# Minibinder substitutions against a bacterial DUF6504 domain-containing protein

Target sequence: MAGDTREKFVSEPLHPVPGTADPAALSRGEPGLPGKFIWRGKEYVVKCVLESWKSSDLSCGELYLRRHWFRVETEDRLNITLYCLRQAGGSARSRKNRWWVYSFREES

Starting binder: GILLMKFIHRGWTVLIEVEDGLYHSFMEKEGYPRVKGFDSYPDEKYTIYEVRDKAKEWLDFVIDTYLN

Structure prediction before any mutation:
């Protein structure tokens, strides 16, 4: 019981490491989940994808889904929920950054 | 589909087609798999110029995020 394993909710950008995403996703019109990314100045390596899903306010098709979500486990045992904005947002932060950490927790 | 617009953006060929009243966009460059771009749907009132701009934004994201 030494560590805090509760889910922590943030809204912070992450930066994919170029060349680490599966190119097949882009051929389908989907954001490519990076195999490696930088968050809070540290590099994380995706070990496996636990879940993926899409959400939208008013979507009638997958290319209009505004967020593509992934829950991943990293090699250093973080469980991170990420999303990618399919369109640039209206704010300065959301225009510059498409990939975001929504929440995370440490695995025990 | 019927090709309506074709242009070069940052070294990529961008194609915008219409099929059954819907716009579709694709991006091509030698040595890369085709990238599917922004598409419109019947419940969204996009002009071809808005689709063009969104396709360019998506291509910028792809280049900046995955290729550079």
């Amino acid at each position: 019981m030494a560590g805090d394993t509760r889910e922590k909710f943030v809204s912070e950008p992450l930066h994919p490491v170029p060349g680490t995403a599966d190119p097949a996703a882009l051929s389908r019109g989907e954001p490519g989940l990076p195999g490696k990314f930088i968050w809070r100045g540290k590099e994380y390596v995706v070990k496996c994808v636990l879940e993926s899903w899409k959400s939208s306010d008013l979507s009638c098709g997958e290319l209009y889904l505004r967020r593509h979500w992934f829950r991943v486990e990293t090699e250093d045992r973080l469980n991170i929920t990420l999303y990618c904005l399919r369109q640039a947002g209206g704010s300065a932060r959301s225009r510059k950054n498409r990939w975001w950490v929504y929440s995370f927790r440490e695995e025990s | 589909g019927i090709l309506l617009m074709k242009f070069i953006h940052r070294g990529w060929t961008v194609l915008i087609e219409v099929e059954d009243g819907l716009y579709h966009s694709f991006m091509e460059k030698e040595g890369y798999p085709r990238v599917k771009g922004f598409d419109s749907y019947p419940d969204e009132k996009y002009t071809i110029y808005e689709v063009r701009d969104k396709a360019k934004e998506w291509l910028d994201f792809v280049i900046d995020t995955y290729l550079n």

All structures and binding effects described here came from computed models of the complex, not from measurements.

## Arg34→Gln/Tyr66→Lys

Arg34→Gln/Tyr66→Lys was predicted to be very harmful, leaving no reliable binding pose. The binder's helical Tyr66 had rested against target Ala21, Leu26 and Gly32 and hydrogen-bonded to Trp99 and the Gly32 backbone. Flexible, charged lysine probably could not replace that ring. Loop residue Arg34 had bonded to target Ser27 only through its backbone.

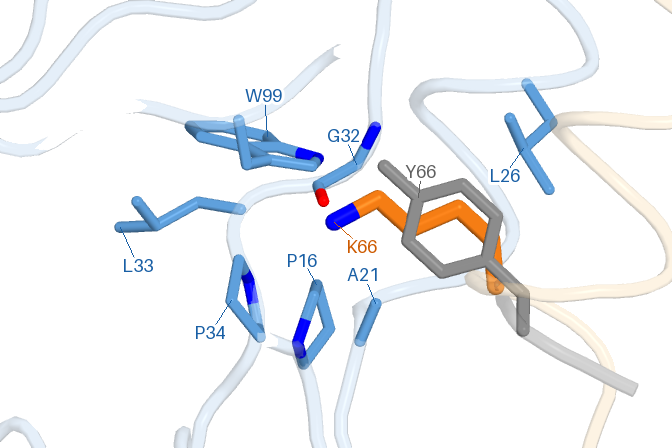
Tyr66→Lys overlaid on the earlier pose, with the old side chain gray, the new one orange and target residues, including Leu26 and Trp99, blue. These views use one predicted model apiece and draw its polar contacts as dashes; some don't hold up in repeat predictions, and the text doesn't count them.

## Gly37→Ser/Asn68→Gln

Gly37→Ser/Asn68→Gln was predicted to be helpful and became the working design. In the binder's loop, Ser37 kept glycine's backbone hydrogen bond to target Arg86, while terminal Gln68 only grazed target Pro18, as asparagine had. Binder Arg34 lost its bond to Ser27. These contacts did not explain the gain.

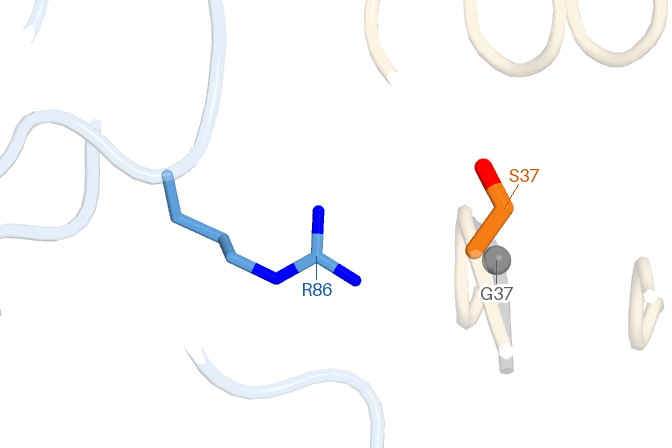
Gly37→Ser beside target Arg86.

## Glu30→Lys/Phe61→Tyr

With Glu30→Lys/Phe61→Tyr, the predicted effect was severely harmful, and the binder could not be placed with confidence. Helical Phe61 had lain against target Cys84, Arg98 and Trp99, whereas binder Glu30 had no consistent partner. Either the added hydroxyl or the charge reversal could have been responsible.

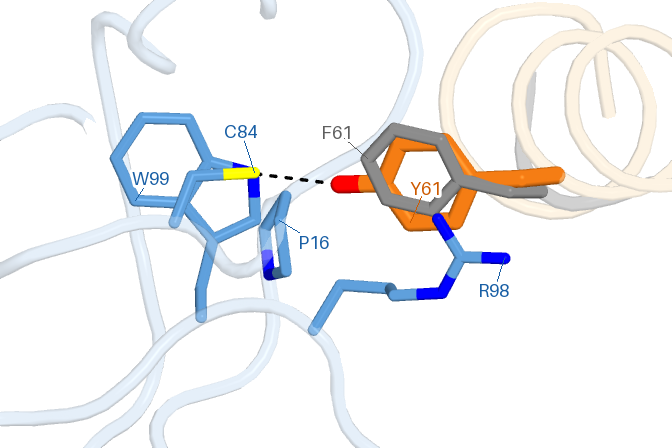
Phe61→Tyr with target Cys84, Arg98 and Trp99.

## Tyr41→Gln/Tyr66→Ile

Tyr41→Gln/Tyr66→Ile was also predicted to be very harmful, and no dependable pose emerged. The binder's strand residue Tyr41 had leaned on target Arg66. Isoleucine kept binder position 66 hydrophobic but lacked tyrosine's reach and hydroxyl, suggesting that a greasy side chain alone might not suffice.

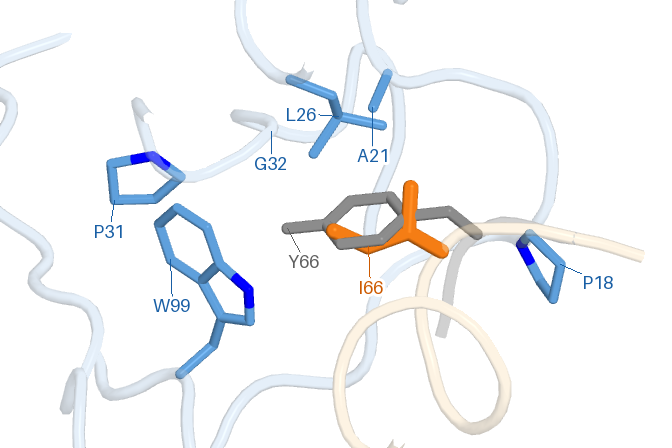
Tyr66→Ile near target Ala21, Leu26 and Trp99.

## Pro33→Arg/Tyr66→Gln

The models rated Pro33→Arg/Tyr66→Gln strongly harmful and left the binding arrangement uncertain. Glutamine could form hydrogen bonds but offered no broad ring face for target Ala21 and Leu26. Binder Pro33 had only brushed target Pro23, though replacing it may also have loosened its loop.

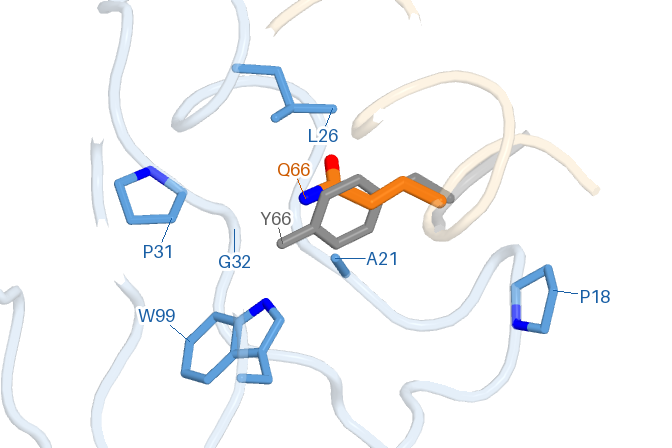
Tyr66→Gln overlaid on the earlier pose, near target Leu26, Gly32 and Trp99.

## Phe61→Met/Leu67→Phe

Phe61→Met/Leu67→Phe was predicted to be harmful. Of phenylalanine's three target partners, Met61 retained only Arg98. Phe67 reached target Pro23 and Leu26, where leucine had made no lasting contact. The binder shifted, bringing its Phe38 against target Gly29 and Arg86 but breaking the hydrogen bonds from Ser37 to target Arg86 and from Tyr66 to target Trp99. The new packing apparently did not repay those losses.

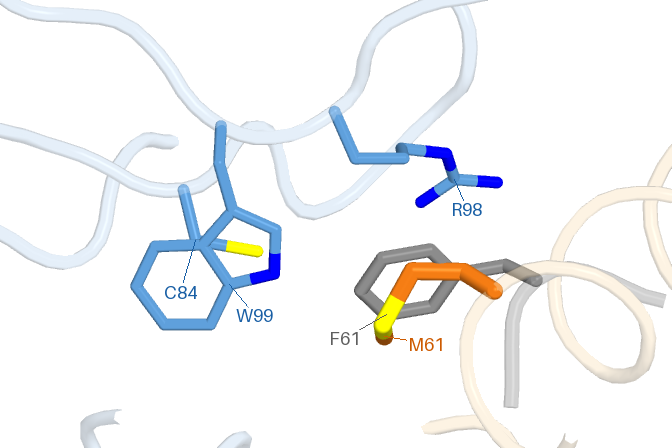
Phe61→Met with target Cys84, Arg98 and Trp99.

## Lys45→Tyr/Val62→Tyr

Lys45→Tyr/Val62→Tyr proved helpful in the predictions and was carried forward. Binder loop position 45 had no regular target contact before or after, and helical Tyr62 merely skimmed target Leu26, against which valine had packed. The pose moved, and binder Phe38 settled against target Glu30, Pro31 and Cys84. Meanwhile, binder Trp58 left Pro31 and Arg86, and Ser37 lost its bond to Arg86. Any benefit probably came from this repositioning.

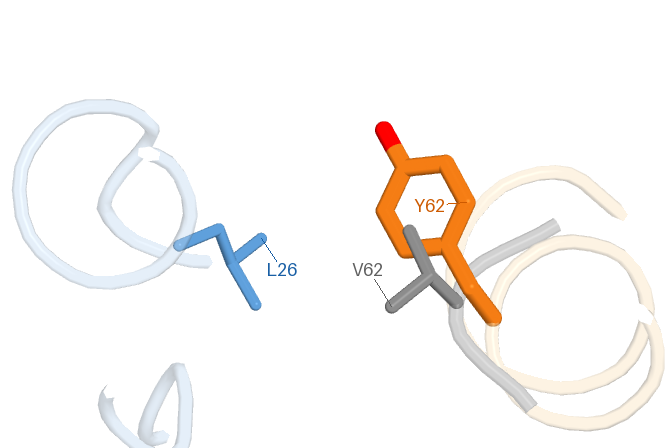
Val62→Tyr beside target Leu26.

## His9→Tyr/Phe38→Gln

A large harmful effect was predicted for His9→Tyr/Phe38→Gln. Binder strand position 9 stayed clear of the target. In the loop, Gln38 gave up the ring's packing on target Glu30, Pro31 and Cys84, kept its Arg86 contacts and hydrogen-bonded to the Leu85 backbone. Binder Phe61 gained contact with target Trp99, but Asp39 lost a salt bridge to target Arg86. Neither substitution could be blamed individually.

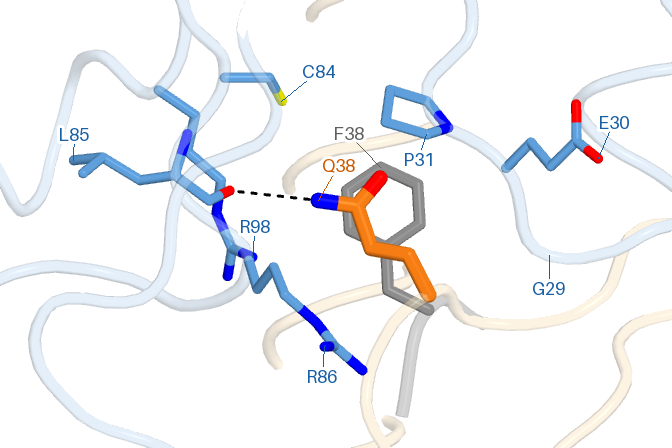
Phe38→Gln near target Pro31, Cys84, Leu85 and Arg86.

## Asp53→Lys/Phe61→Tyr/Asp64→Glu

Asp53→Lys/Phe61→Tyr/Asp64→Glu was predicted to be highly harmful, with no trustworthy pose. All three sat in the binder's helix, where only Phe61 had consistently touched the target, at Arg98. The old contacts gave no clear explanation, though the charge reversal at position 53 might have mattered.

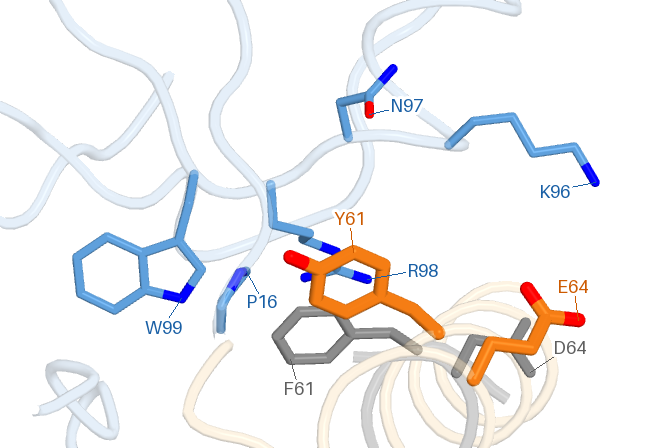
Phe61→Tyr/Asp64→Glu near target Lys96, Arg98 and Trp99.

## Lys36→Met/Tyr62→Val

For Lys36→Met/Tyr62→Val, the prediction was again very harmful. Met36 preserved the binder loop's backbone bond to target Leu26 but packed against Ser27 instead of Arg28 and Gly29. Val62 regained its Leu26 packing, and earlier contacts of binder Arg34 and Trp58 returned. However, binder Val35 left Leu26, and Phe38 lost its packing on target Cys84 and its backbone bond to Arg86. The pair seemed to partly undo the previous repositioning.

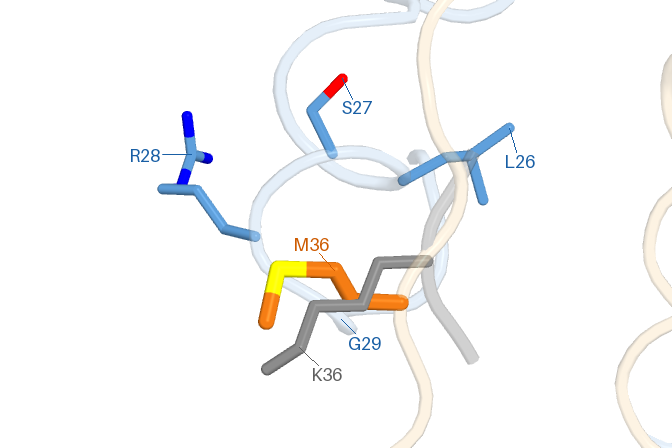
Lys36→Met along target Leu26, Ser27, Arg28 and Gly29.

## Phe38→Gln/Phe61→Tyr/Asp64→Glu

Phe38→Gln/Phe61→Tyr/Asp64→Glu was predicted to be helpful and became the working design. Gln38 traded aromatic packing for hydrogen bonds to the backbone of target Leu85 and Arg86, a job well suited to an amide. Tyr61 still lay against target Arg98, and position 64 remained without a partner. Binder Asp39 switched its salt bridge from target Arg86 to Arg98 and packed against Gln87 instead of hydrogen-bonding to it, while the Ser40 backbone gained a bond to Gln87.

Each of these substitutions had appeared in a combination predicted to be harmful. Their value evidently depended on their companions, and none could be credited alone.

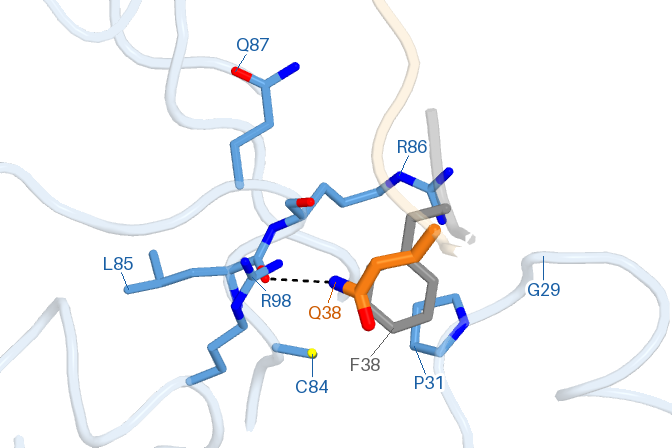
Phe38→Gln near target Leu85, Arg86, Gln87 and Arg98.

## Ser37→Gly/Gln38→Asp/Tyr61→Phe

Ser37→Gly/Gln38→Asp/Tyr61→Phe came out as very harmful in the models, which found no convincing pose. Ser37 had only grazed target Gly29, and Tyr61 had met Arg98, so both were reverted at modest contacts. Aspartate, shorter than glutamine and unable to donate side-chain hydrogen bonds, plausibly failed to hold the target's Leu85 and Arg86 backbone.

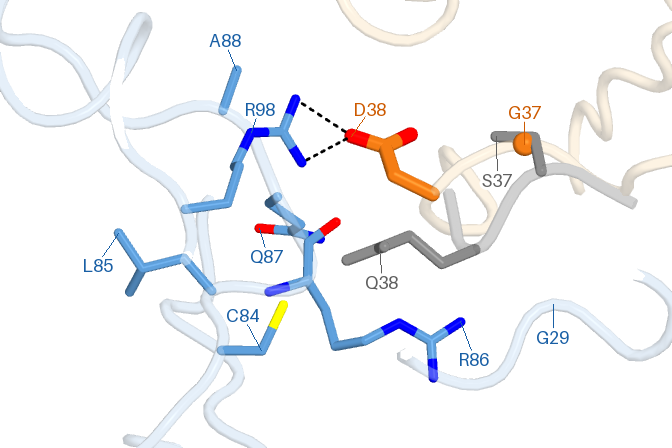
Ser37→Gly/Gln38→Asp near target Gly29, Leu85 and Arg86.

## Tyr41→Ala/Tyr66→Asn

Tyr41→Ala/Tyr66→Asn was predicted to be severely harmful and yielded no secure placement. Binder Tyr41 had by then only lightly touched target Gln87, making Tyr66 the likelier cause. Asparagine was probably too small to both cover target Leu26 and bridge Gly32 and Trp99.

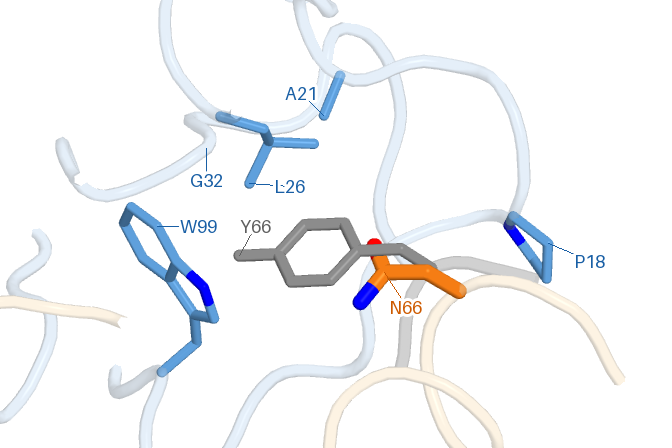
Tyr66→Asn overlaid on the earlier pose, near target Leu26, Gly32 and Trp99.

## Tyr41→Leu/Tyr61→Ser/Tyr62→Leu

The predicted effect of Tyr41→Leu/Tyr61→Ser/Tyr62→Leu was strongly harmful, with the pose unresolved. Serine offered little to replace the ring lying against target Arg98. Tyr41 and Tyr62 had made only glancing contacts with target Gln87 and Leu26, but losing three rings may also have disturbed the binder's own packing.

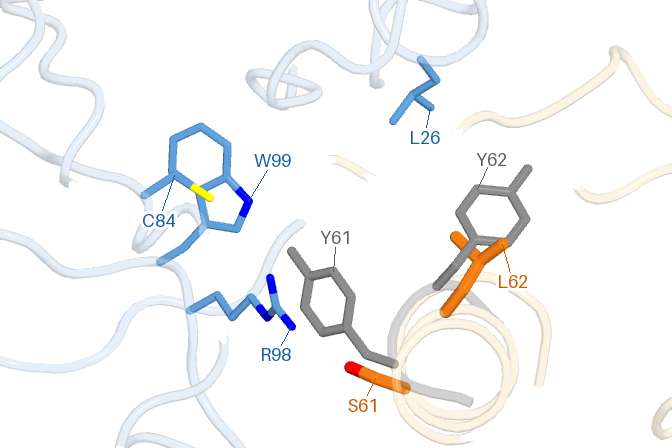
Tyr61→Ser/Tyr62→Leu overlaid on the earlier pose, near target Leu26 and Arg98.

## Asp39→Pro/Tyr46→Trp

Asp39→Pro/Tyr46→Trp was predicted to be very harmful and gave no reliable complex. Proline removed the charge that had paired with target Arg98 and may have distorted the binder loop beside Gln87. Tyr46, in another loop, had scarcely reached target Tyr64.

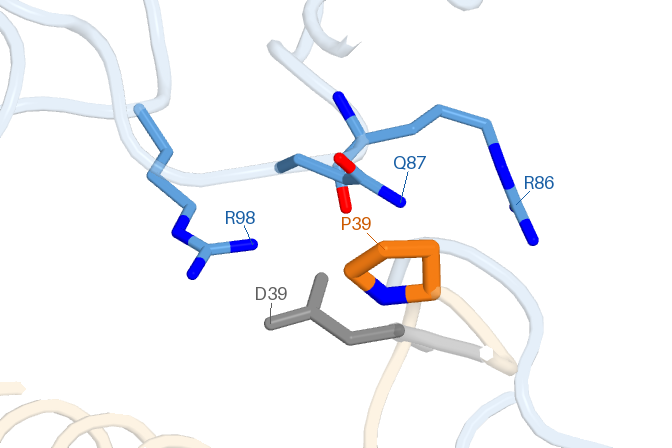
Asp39→Pro overlaid on the earlier pose, near target Arg86, Gln87 and Arg98.

## Ser37→Phe/Tyr41→Phe/Tyr46→Trp

Ser37→Phe/Tyr41→Phe/Tyr46→Trp was likewise predicted to be highly harmful, with no credible pose. The original residues had only brushed target Gly29, Gln87 and Tyr64, respectively, so lost contacts explained little. Extra bulk at binder position 37 or 46 may have caused crowding.

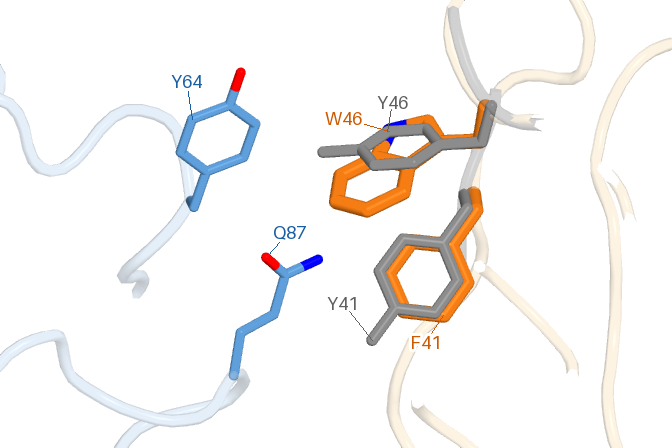
Tyr41→Phe/Tyr46→Trp overlaid on the earlier pose, near target Tyr64 and Gln87.

## The resulting design

The best design came from round 11 and carried Gly37→Ser/Phe38→Gln/Lys45→Tyr/Phe61→Tyr/Val62→Tyr/Asp64→Glu/Asn68→Gln. It was predicted to bind far better than the starting binder, with a confidently modelled interface.

Final binder: GILLMKFIHRGWTVLIEVEDGLYHSFMEKEGYPRVKSQDSYPDEYYTIYEVRDKAKEWLDYYIETYLQ

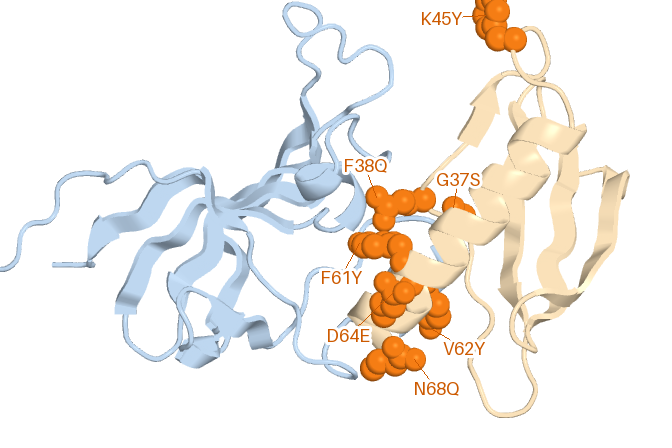
The whole final complex, with the target pale blue, the binder pale orange and side chains that differ from the start as orange spheres.

## What the predictions favored

On the binder's helix, the predictions favored tyrosine at position 66, packed against target Ala21, Leu26 and Gly32, with side-chain hydrogen bonds to Gly32 and Trp99 and a backbone bond to Gly19. They also favored an aromatic ring at position 61 against target Arg98. Binder Thr65 covered target Pro16 but was never varied.

Along the binder's loop and adjoining strand, the preferred arrangement had Lys36 bonded to the target's Leu26 backbone and lying against Arg28 and Gly29. It continued with an amide at position 38 for the Leu85 and Arg86 backbone, an acid at 39 for Arg98, and a backbone bond from Ser40 to Gln87.

The models disfavored combinations that replaced Tyr66, removed the ring at 61, or put methionine at 36, bulk at 37, aspartate at 38 or proline at 39. Because every round changed several residues, these preferences remained inferences that could depend on the surrounding sequence.